The target is the PH domain of the serine/threonine-protein kinase akt-2 from Caenorhabditis elegans.

Target sequence: DIVIESWLHKKGEHIRNWRPRYFILFRDGTLLGFRSKPKEDQPLPEPLNNFMIRDAATVCLDKPRPNMFIVRCLQWTTVIERTFYADSADFRQMWIEAIQAVSS

Starting nanobody, numbered sequentially along its chain: QVQLQESGGGLVQAGGSLRLSCAVSGITISSVITYWYRQAPGKQRELVAIILSSGTPLYADSAKGRFTISRDNTKNTVYLQMDNLKPEDTAVYYCNAFRRRRSYWGQGTQVTVSS

All structures and effects on binding here are computed predictions, presumably reasonable but not measured.

## Tyr35Asp

What happens when Tyr35Asp replaces an aromatic ring with a short acid in the binder's CDR1? The starting design has no reliable placement on the target, so the tyrosine's contacts are unknown. Predicted affinity falls. The variant cannot be placed either, leaving no contacts to explain the loss.

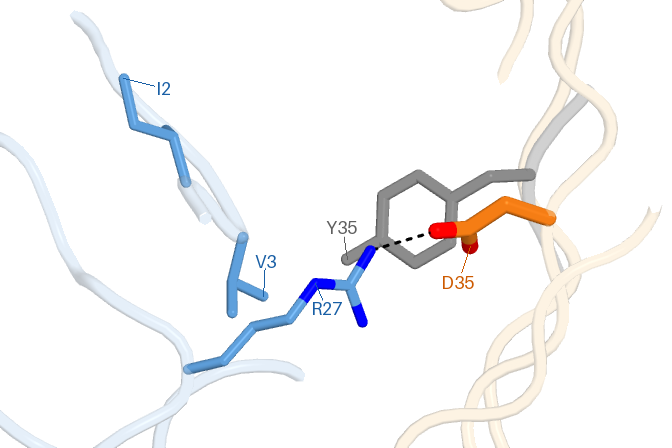
Tyr35Asp, with the old side chain in gray, the new one in orange, and target Ile2, Val3 and Arg27 in blue. Dashes in these pictures mark polar contacts in a single prediction; only those that persist from model to model count as bonds in the text.

## Thr56Ile

How does the starting design respond to Thr56Ile in CDR2, where the old contacts are equally unknown? Predicted affinity rises sharply, and this variant becomes the running best. The binder now has a defined position, with its Ile56 against target Asp90 and Gln93. A larger side chain probably covers more of this helix than threonine can.

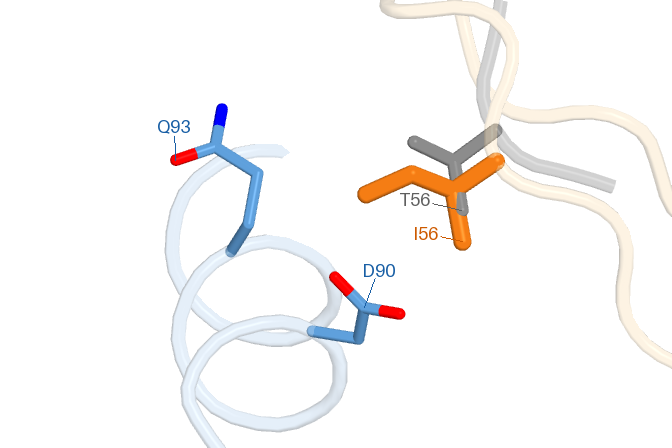
Thr56Ile with target Asp90 and Gln93.

## Arg100Ser

Binder Arg100, in CDR3, makes a backbone-to-backbone hydrogen bond with target Ala101. What does Arg100Ser do? Predicted affinity falls steeply, and the binder's position becomes uncertain. Serine could make the same backbone bond, so that contact does not explain the result.

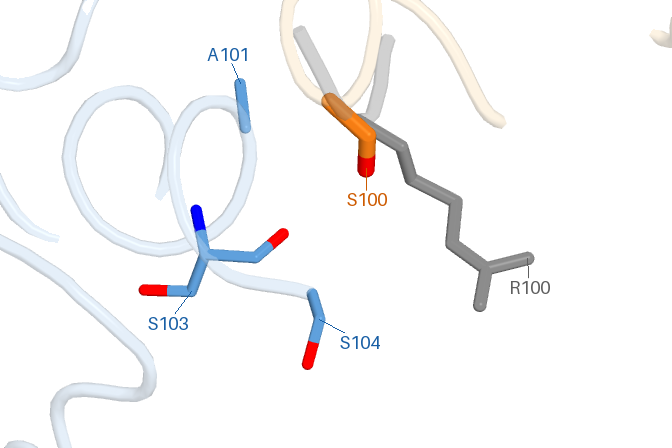
Arg100Ser, overlaid on the earlier pose, with target Ala101, Ser103 and Ser104.

## Phe98Leu

In CDR3, Phe98 rests against target Val3, Arg27, Ala101 and Val102. What follows from Phe98Leu, which exchanges one hydrophobic side chain for another? There is a large fall in predicted affinity. No dependable complex emerges, perhaps because leucine lacks the size and flat face to span this patch.

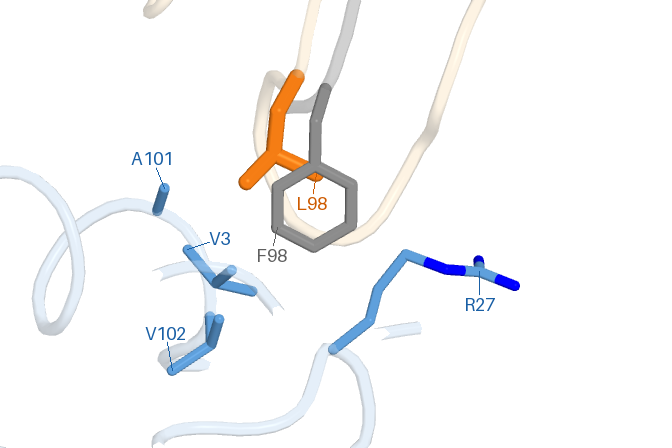
Phe98Leu with target Val3, Arg27, Ala101 and Val102.

## Ser54Gly

Binder Ser54 hydrogen-bonds to target Glu97 through both backbone and side chain. How does Ser54Gly compare? Predicted affinity falls. Glycine keeps only the backbone bond, and binder Leu52 also loses contact with Glu97. The serine hydroxyl seems to help hold CDR2 around the carboxylate.

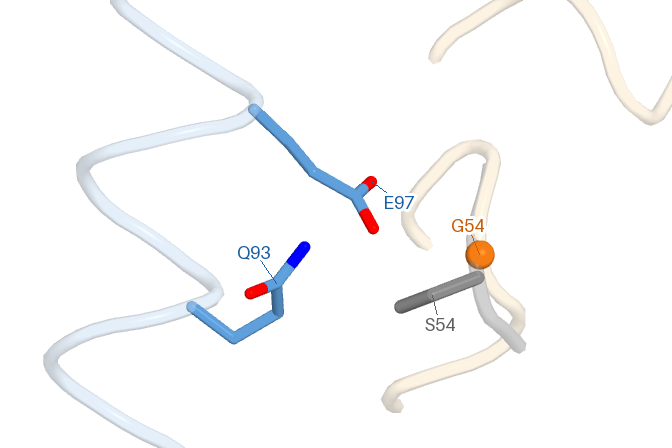
Ser54Gly with target Gln93 and Glu97.

## Ser54Pro + Asn96Glu

While binder Ser54 bonds to target Glu97, Asn96 in CDR3 hydrogen-bonds to target Arg27. What comes of Ser54Pro + Asn96Glu? Predicted affinity falls a long way, and the binder has no clear placement. Proline lacks both the backbone NH and the hydroxyl that serine offers an acid, but the glutamate may share the blame.

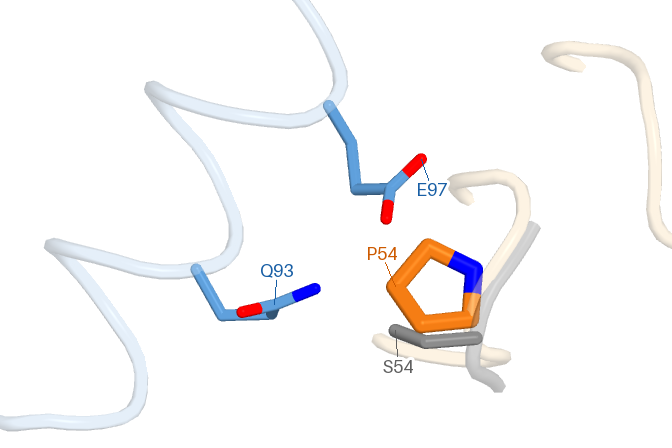
Ser54Pro with target Gln93 and Glu97.

## Leu52Thr

Leu52 in CDR2 lies against target Met94 and Glu97. What if Leu52Thr makes it smaller and more polar? A large rise in predicted affinity makes this the running best, with Thr56Ile retained. Thr52 still touches Met94 and adds a hydrogen bond to Glu97, while binder Leu58 gains contact with target Phe91. Threonine plausibly suits this mixed surface, offering carbon to the methionine and a hydroxyl to the acid.

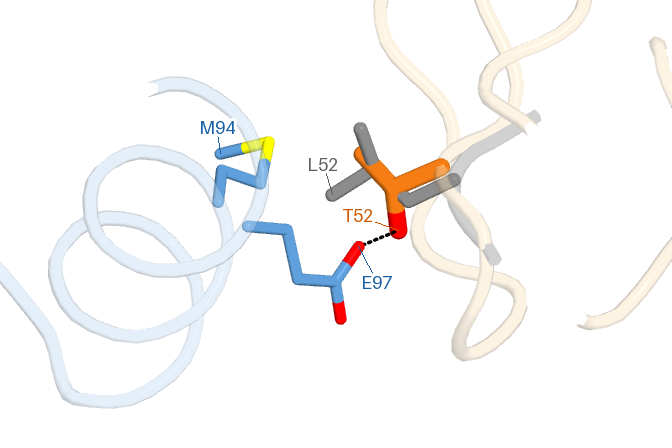
Leu52Thr with target Met94 and Glu97.

## Phe98Tyr + Arg100Glu

Binder Phe98 still covers target Val3, Arg27, Ala101 and Val102, while binder Arg100 bonds to the Ala101 backbone and now touches target Ser104. Where does Phe98Tyr + Arg100Glu lead? Predicted affinity falls sharply, leaving no trustworthy arrangement to inspect. The added hydroxyl may fit poorly, or the charge reversal may disturb CDR3; this pair cannot separate the two.

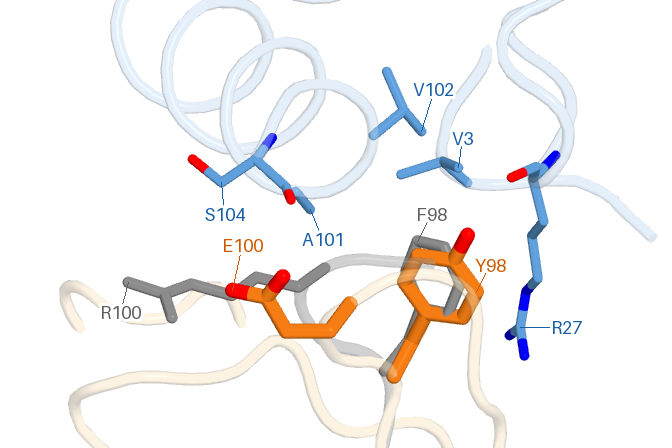
Phe98Tyr + Arg100Glu, overlaid on the earlier pose, with target Val3, Arg27, Ala101, Val102 and Ser104.

## Tyr35Lys + Ser53Tyr

Binder Tyr35 lies against target Val3 and Arg27 and hydrogen-bonds to the Val3 backbone. Binder Ser53 bonds to target Glu97 through backbone and side chain. What should we expect from Tyr35Lys + Ser53Tyr?

Predicted affinity falls heavily. Lys35 bonds to the backbone of target Ile2 instead, and binder Tyr37 and Asn96 lose their bonds to Arg27. Tyr53 keeps the backbone bond, leans on Glu97 and hydrogen-bonds to target Gln100. The disruption around Arg27 looks the likelier cause, though neither substitution is isolated.

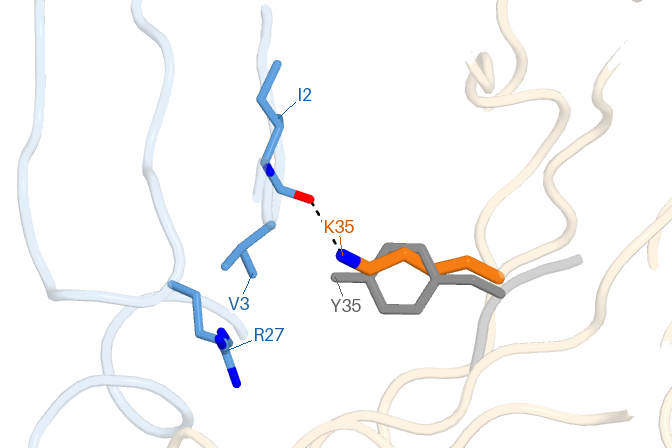
Tyr35Lys with target Ile2, Val3 and Arg27.

## Phe98Asp

The neighbors of binder Phe98 include the positive target Arg27 as well as Val3, Ala101 and Val102. How does an acid fare there, in Phe98Asp? The fall in predicted affinity is large, and the binding geometry is unresolved. Any attraction to the arginine is probably outweighed by losing the ring and putting a charge among nonpolar side chains.

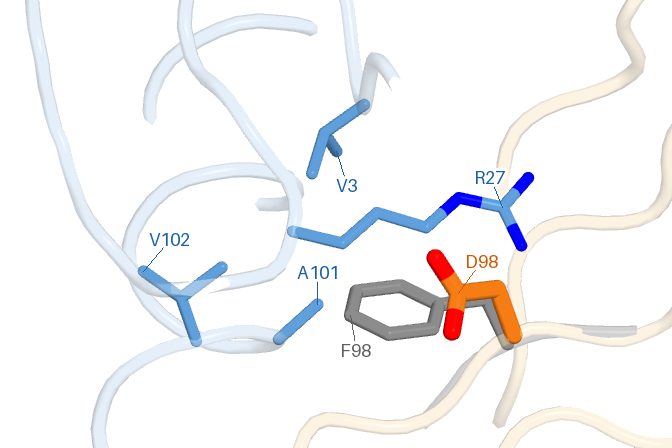
Phe98Asp, overlaid on the earlier pose, with target Val3, Arg27, Ala101 and Val102.

## Arg101Leu

Binder Arg101 hydrogen-bonds to the backbones of target Asp28, Ile53 and Val102 and rests against Val102, while its own backbone pairs with that of target Ala101. It also sits near the like charge of target Arg54. Which way does Arg101Leu tip the balance?

Predicted affinity falls steeply, and the binder cannot be reliably placed. Leucine's side chain donates no hydrogen bonds, which likely costs more than relief from repulsion repays.

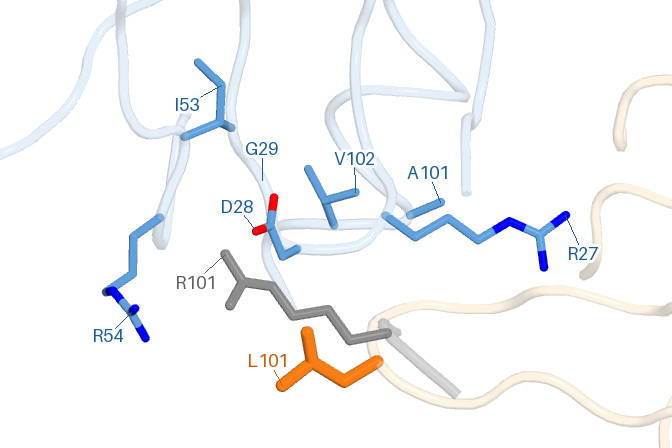
Arg101Leu, overlaid on the earlier pose, with target residues including Asp28, Ile53, Arg54 and Val102.

## Ile33Leu

Ile33 in CDR1 only grazes target Val3, Glu97, Ala98 and Ala101. Does moving its branch point with Ile33Leu matter? Predicted affinity stays about level, and the running best keeps isoleucine. Leucine brushes the same residues except Ala98, suggesting a fit loose enough for either shape.

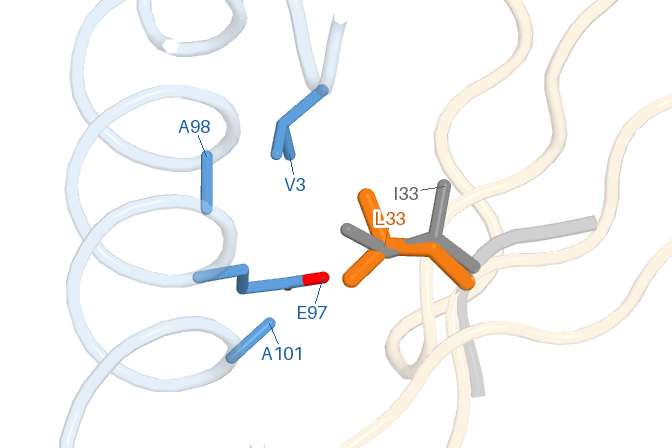
Ile33Leu with target Val3, Glu97, Ala98 and Ala101.

## Tyr35Arg + Ser103Asp

Binder Tyr35 contacts target Val3 and Arg27, and Ser103 in CDR3 hydrogen-bonds to that same arginine. What is the effect of Tyr35Arg + Ser103Asp? Predicted affinity falls far below the running best, with no settled pose. An acid should complement Arg27 whereas another arginine could repel it, but this variant alone cannot assign the loss.

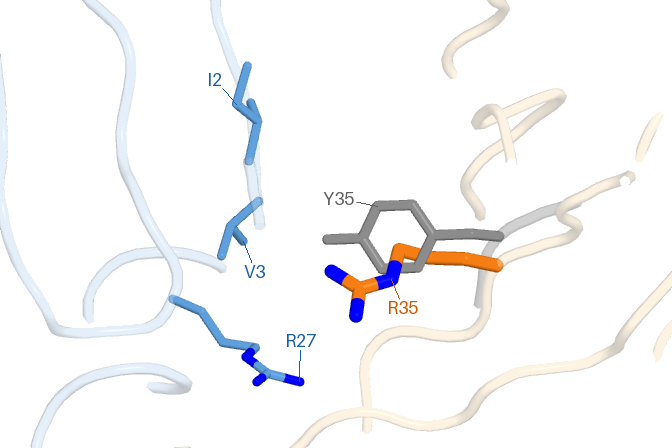
Tyr35Arg with target Ile2, Val3 and Arg27.

## Tyr35Arg

And what of Tyr35Arg alone, replacing the ring that lies against target Val3 and Arg27? Again predicted affinity falls sharply. Arg35 bonds to the backbones of target Ile2 and Val3, and binder Thr52 gains packing against target Glu97, but binder Tyr37, Asn96 and Ser103 all lose their bonds to Arg27. As with lysine, exchanging the ring for a positive charge appears to unsettle that network.

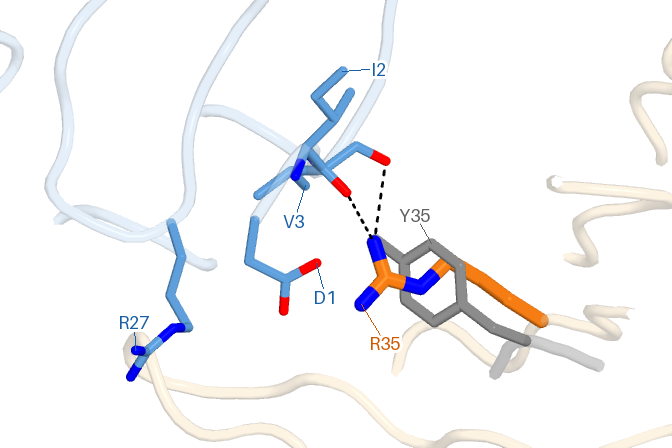
Tyr35Arg with target Asp1, Ile2, Val3 and Arg27.

## Ser53Gly + Ser103Asp

Binder Ser53 holds target Glu97 through backbone and hydroxyl, and binder Ser103 hydrogen-bonds to target Arg27. What happens with Ser53Gly + Ser103Asp? Predicted affinity rises, and both substitutions join the running best.

Asp103 forms a salt bridge with Arg27. Gly53 keeps the backbone bond to Glu97, while binder Ile33 and Thr52 settle against target Ala98 and Glu97, respectively. The charge pairing, a closer fit along the helix, or both could account for the gain.

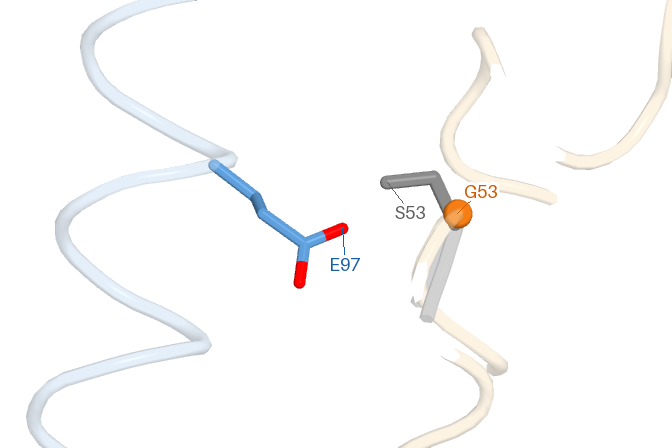
Ser53Gly with target Glu97.

## Leu58Phe + Phe98Asn

Leu58 in CDR2 touches target Phe91 and Met94, and binder Phe98 covers target Val3, Arg27, Ala101 and Val102. How does Leu58Phe + Phe98Asn fare, adding a ring at one site and removing one at the other? Predicted affinity falls greatly, and the complex is poorly defined. Earlier losses at position 98 point toward the asparagine, although the effect of Phe58 remains unknown.

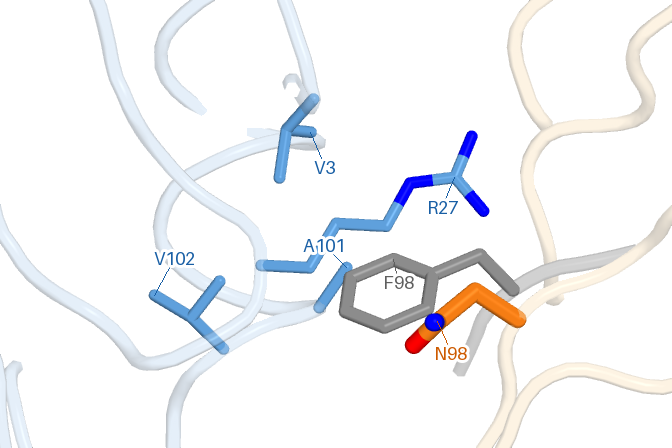
Phe98Asn, overlaid on the earlier pose, with target Val3, Arg27, Ala101 and Val102.

## Pro57Val

Pro57 in CDR2 makes only glancing contact with target Met94. What does Pro57Val change? Predicted affinity is essentially unchanged, so proline stays. Valine finds no consistent partner, and binder Thr52 loses its contact with Met94. Position 57 seems peripheral to the interface.

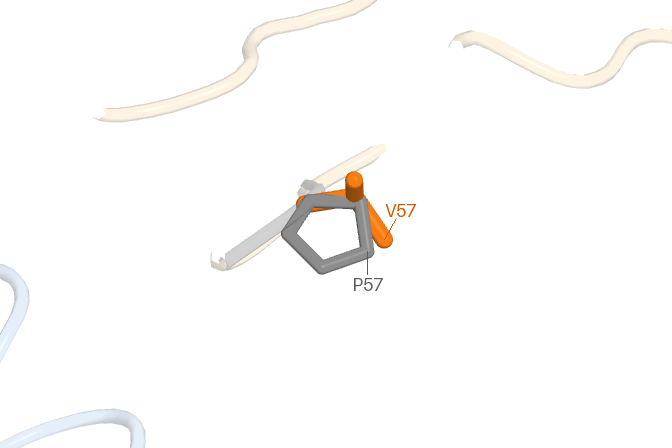
Pro57Val, with no target residue near enough to draw.

## Ile56His

Binder Ile56 now lies along target Asp90, Gln93 and Met94. What if Ile56His puts a polar ring there? Predicted affinity holds about steady, and isoleucine is retained.

His56 meets target Phe91 and Met94. Binder Ile50 and Leu58 gain contact with target Ile4, as does binder Arg101 with target Arg54. Meanwhile, binder Thr52 loses its bond and packing with target Glu97, and Arg101 its bond to the backbone of target Asp28. These gains and losses apparently cancel.

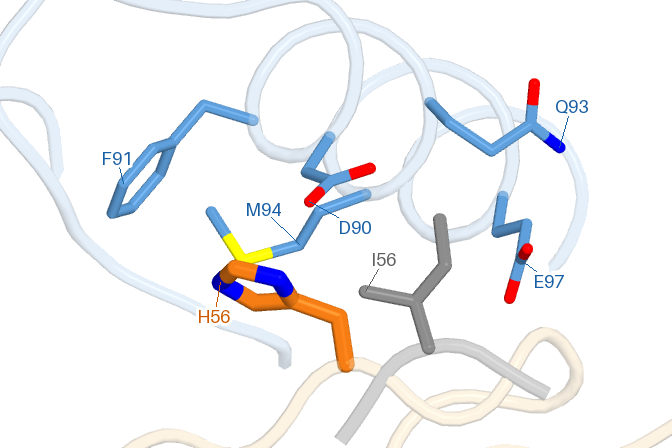
Ile56His with target Asp90, Phe91, Gln93, Met94 and Glu97.

## Ser54Asp + Asp103Gln

Binder Ser54 hydrogen-bonds to target Glu97, and binder Asp103 pairs with target Arg27. What results from Ser54Asp + Asp103Gln? Predicted affinity falls steeply, with no convincing placement. An acid beside Glu97 is probably repelled, and glutamine cannot form a salt bridge, so either substitution could be responsible.

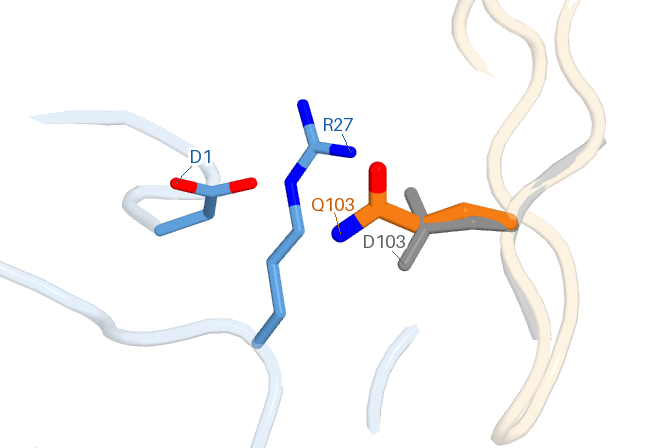
Asp103Gln, overlaid on the earlier pose, with target Asp1 and Arg27.

## What this target wants

The best design overall carries Leu52Thr + Ser53Gly + Thr56Ile + Ser103Asp. Its predicted affinity is far above that of the start, and its interface is modelled with confidence.

Final sequence: QVQLQESGGGLVQAGGSLRLSCAVSGITISSVITYWYRQAPGKQRELVAIITGSGIPLYADSAKGRFTISRDNTKNTVYLQMDNLKPEDTAVYYCNAFRRRRDYWGQGTQVTVSS

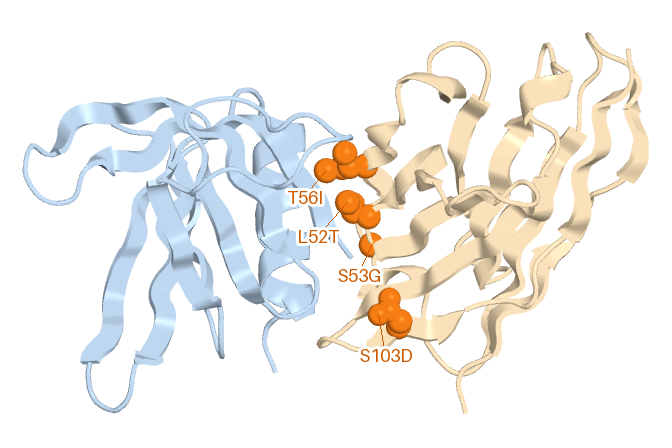
The final complex, with the target in pale blue, the binder in pale orange and the changed side chains as orange spheres.

Along the target helix, the predictions favor small CDR2 residues that donate hydrogen bonds to Glu97: threonine at 52, serine at 54 and the backbone at 53, where glycine suffices. Beside them, Leu58 covers target Phe91 and Met94, and binder position 56 favors something larger than threonine, with isoleucine and histidine about equal.

Around target Val3 and Arg27, they favor the binder's aromatic Tyr35 and Phe98. Binder Tyr37 and Asn96 hydrogen-bond to that arginine and Asp103 supplies a countercharge, though its benefit appears only together with Gly53. Framework Arg45 pairs with target Asp1, a contact no variant tests. Arginine is preferred at binder positions 100 and 101, with Arg101 reaching the target's backbone.

The predictions argue against replacing binder Phe98, placing a charge at 35, removing either of those CDR3 arginines or giving up the hydroxyl at 54. Binder positions 33 and 57 tolerate the nonpolar substitutions tried, with little change in predicted affinity.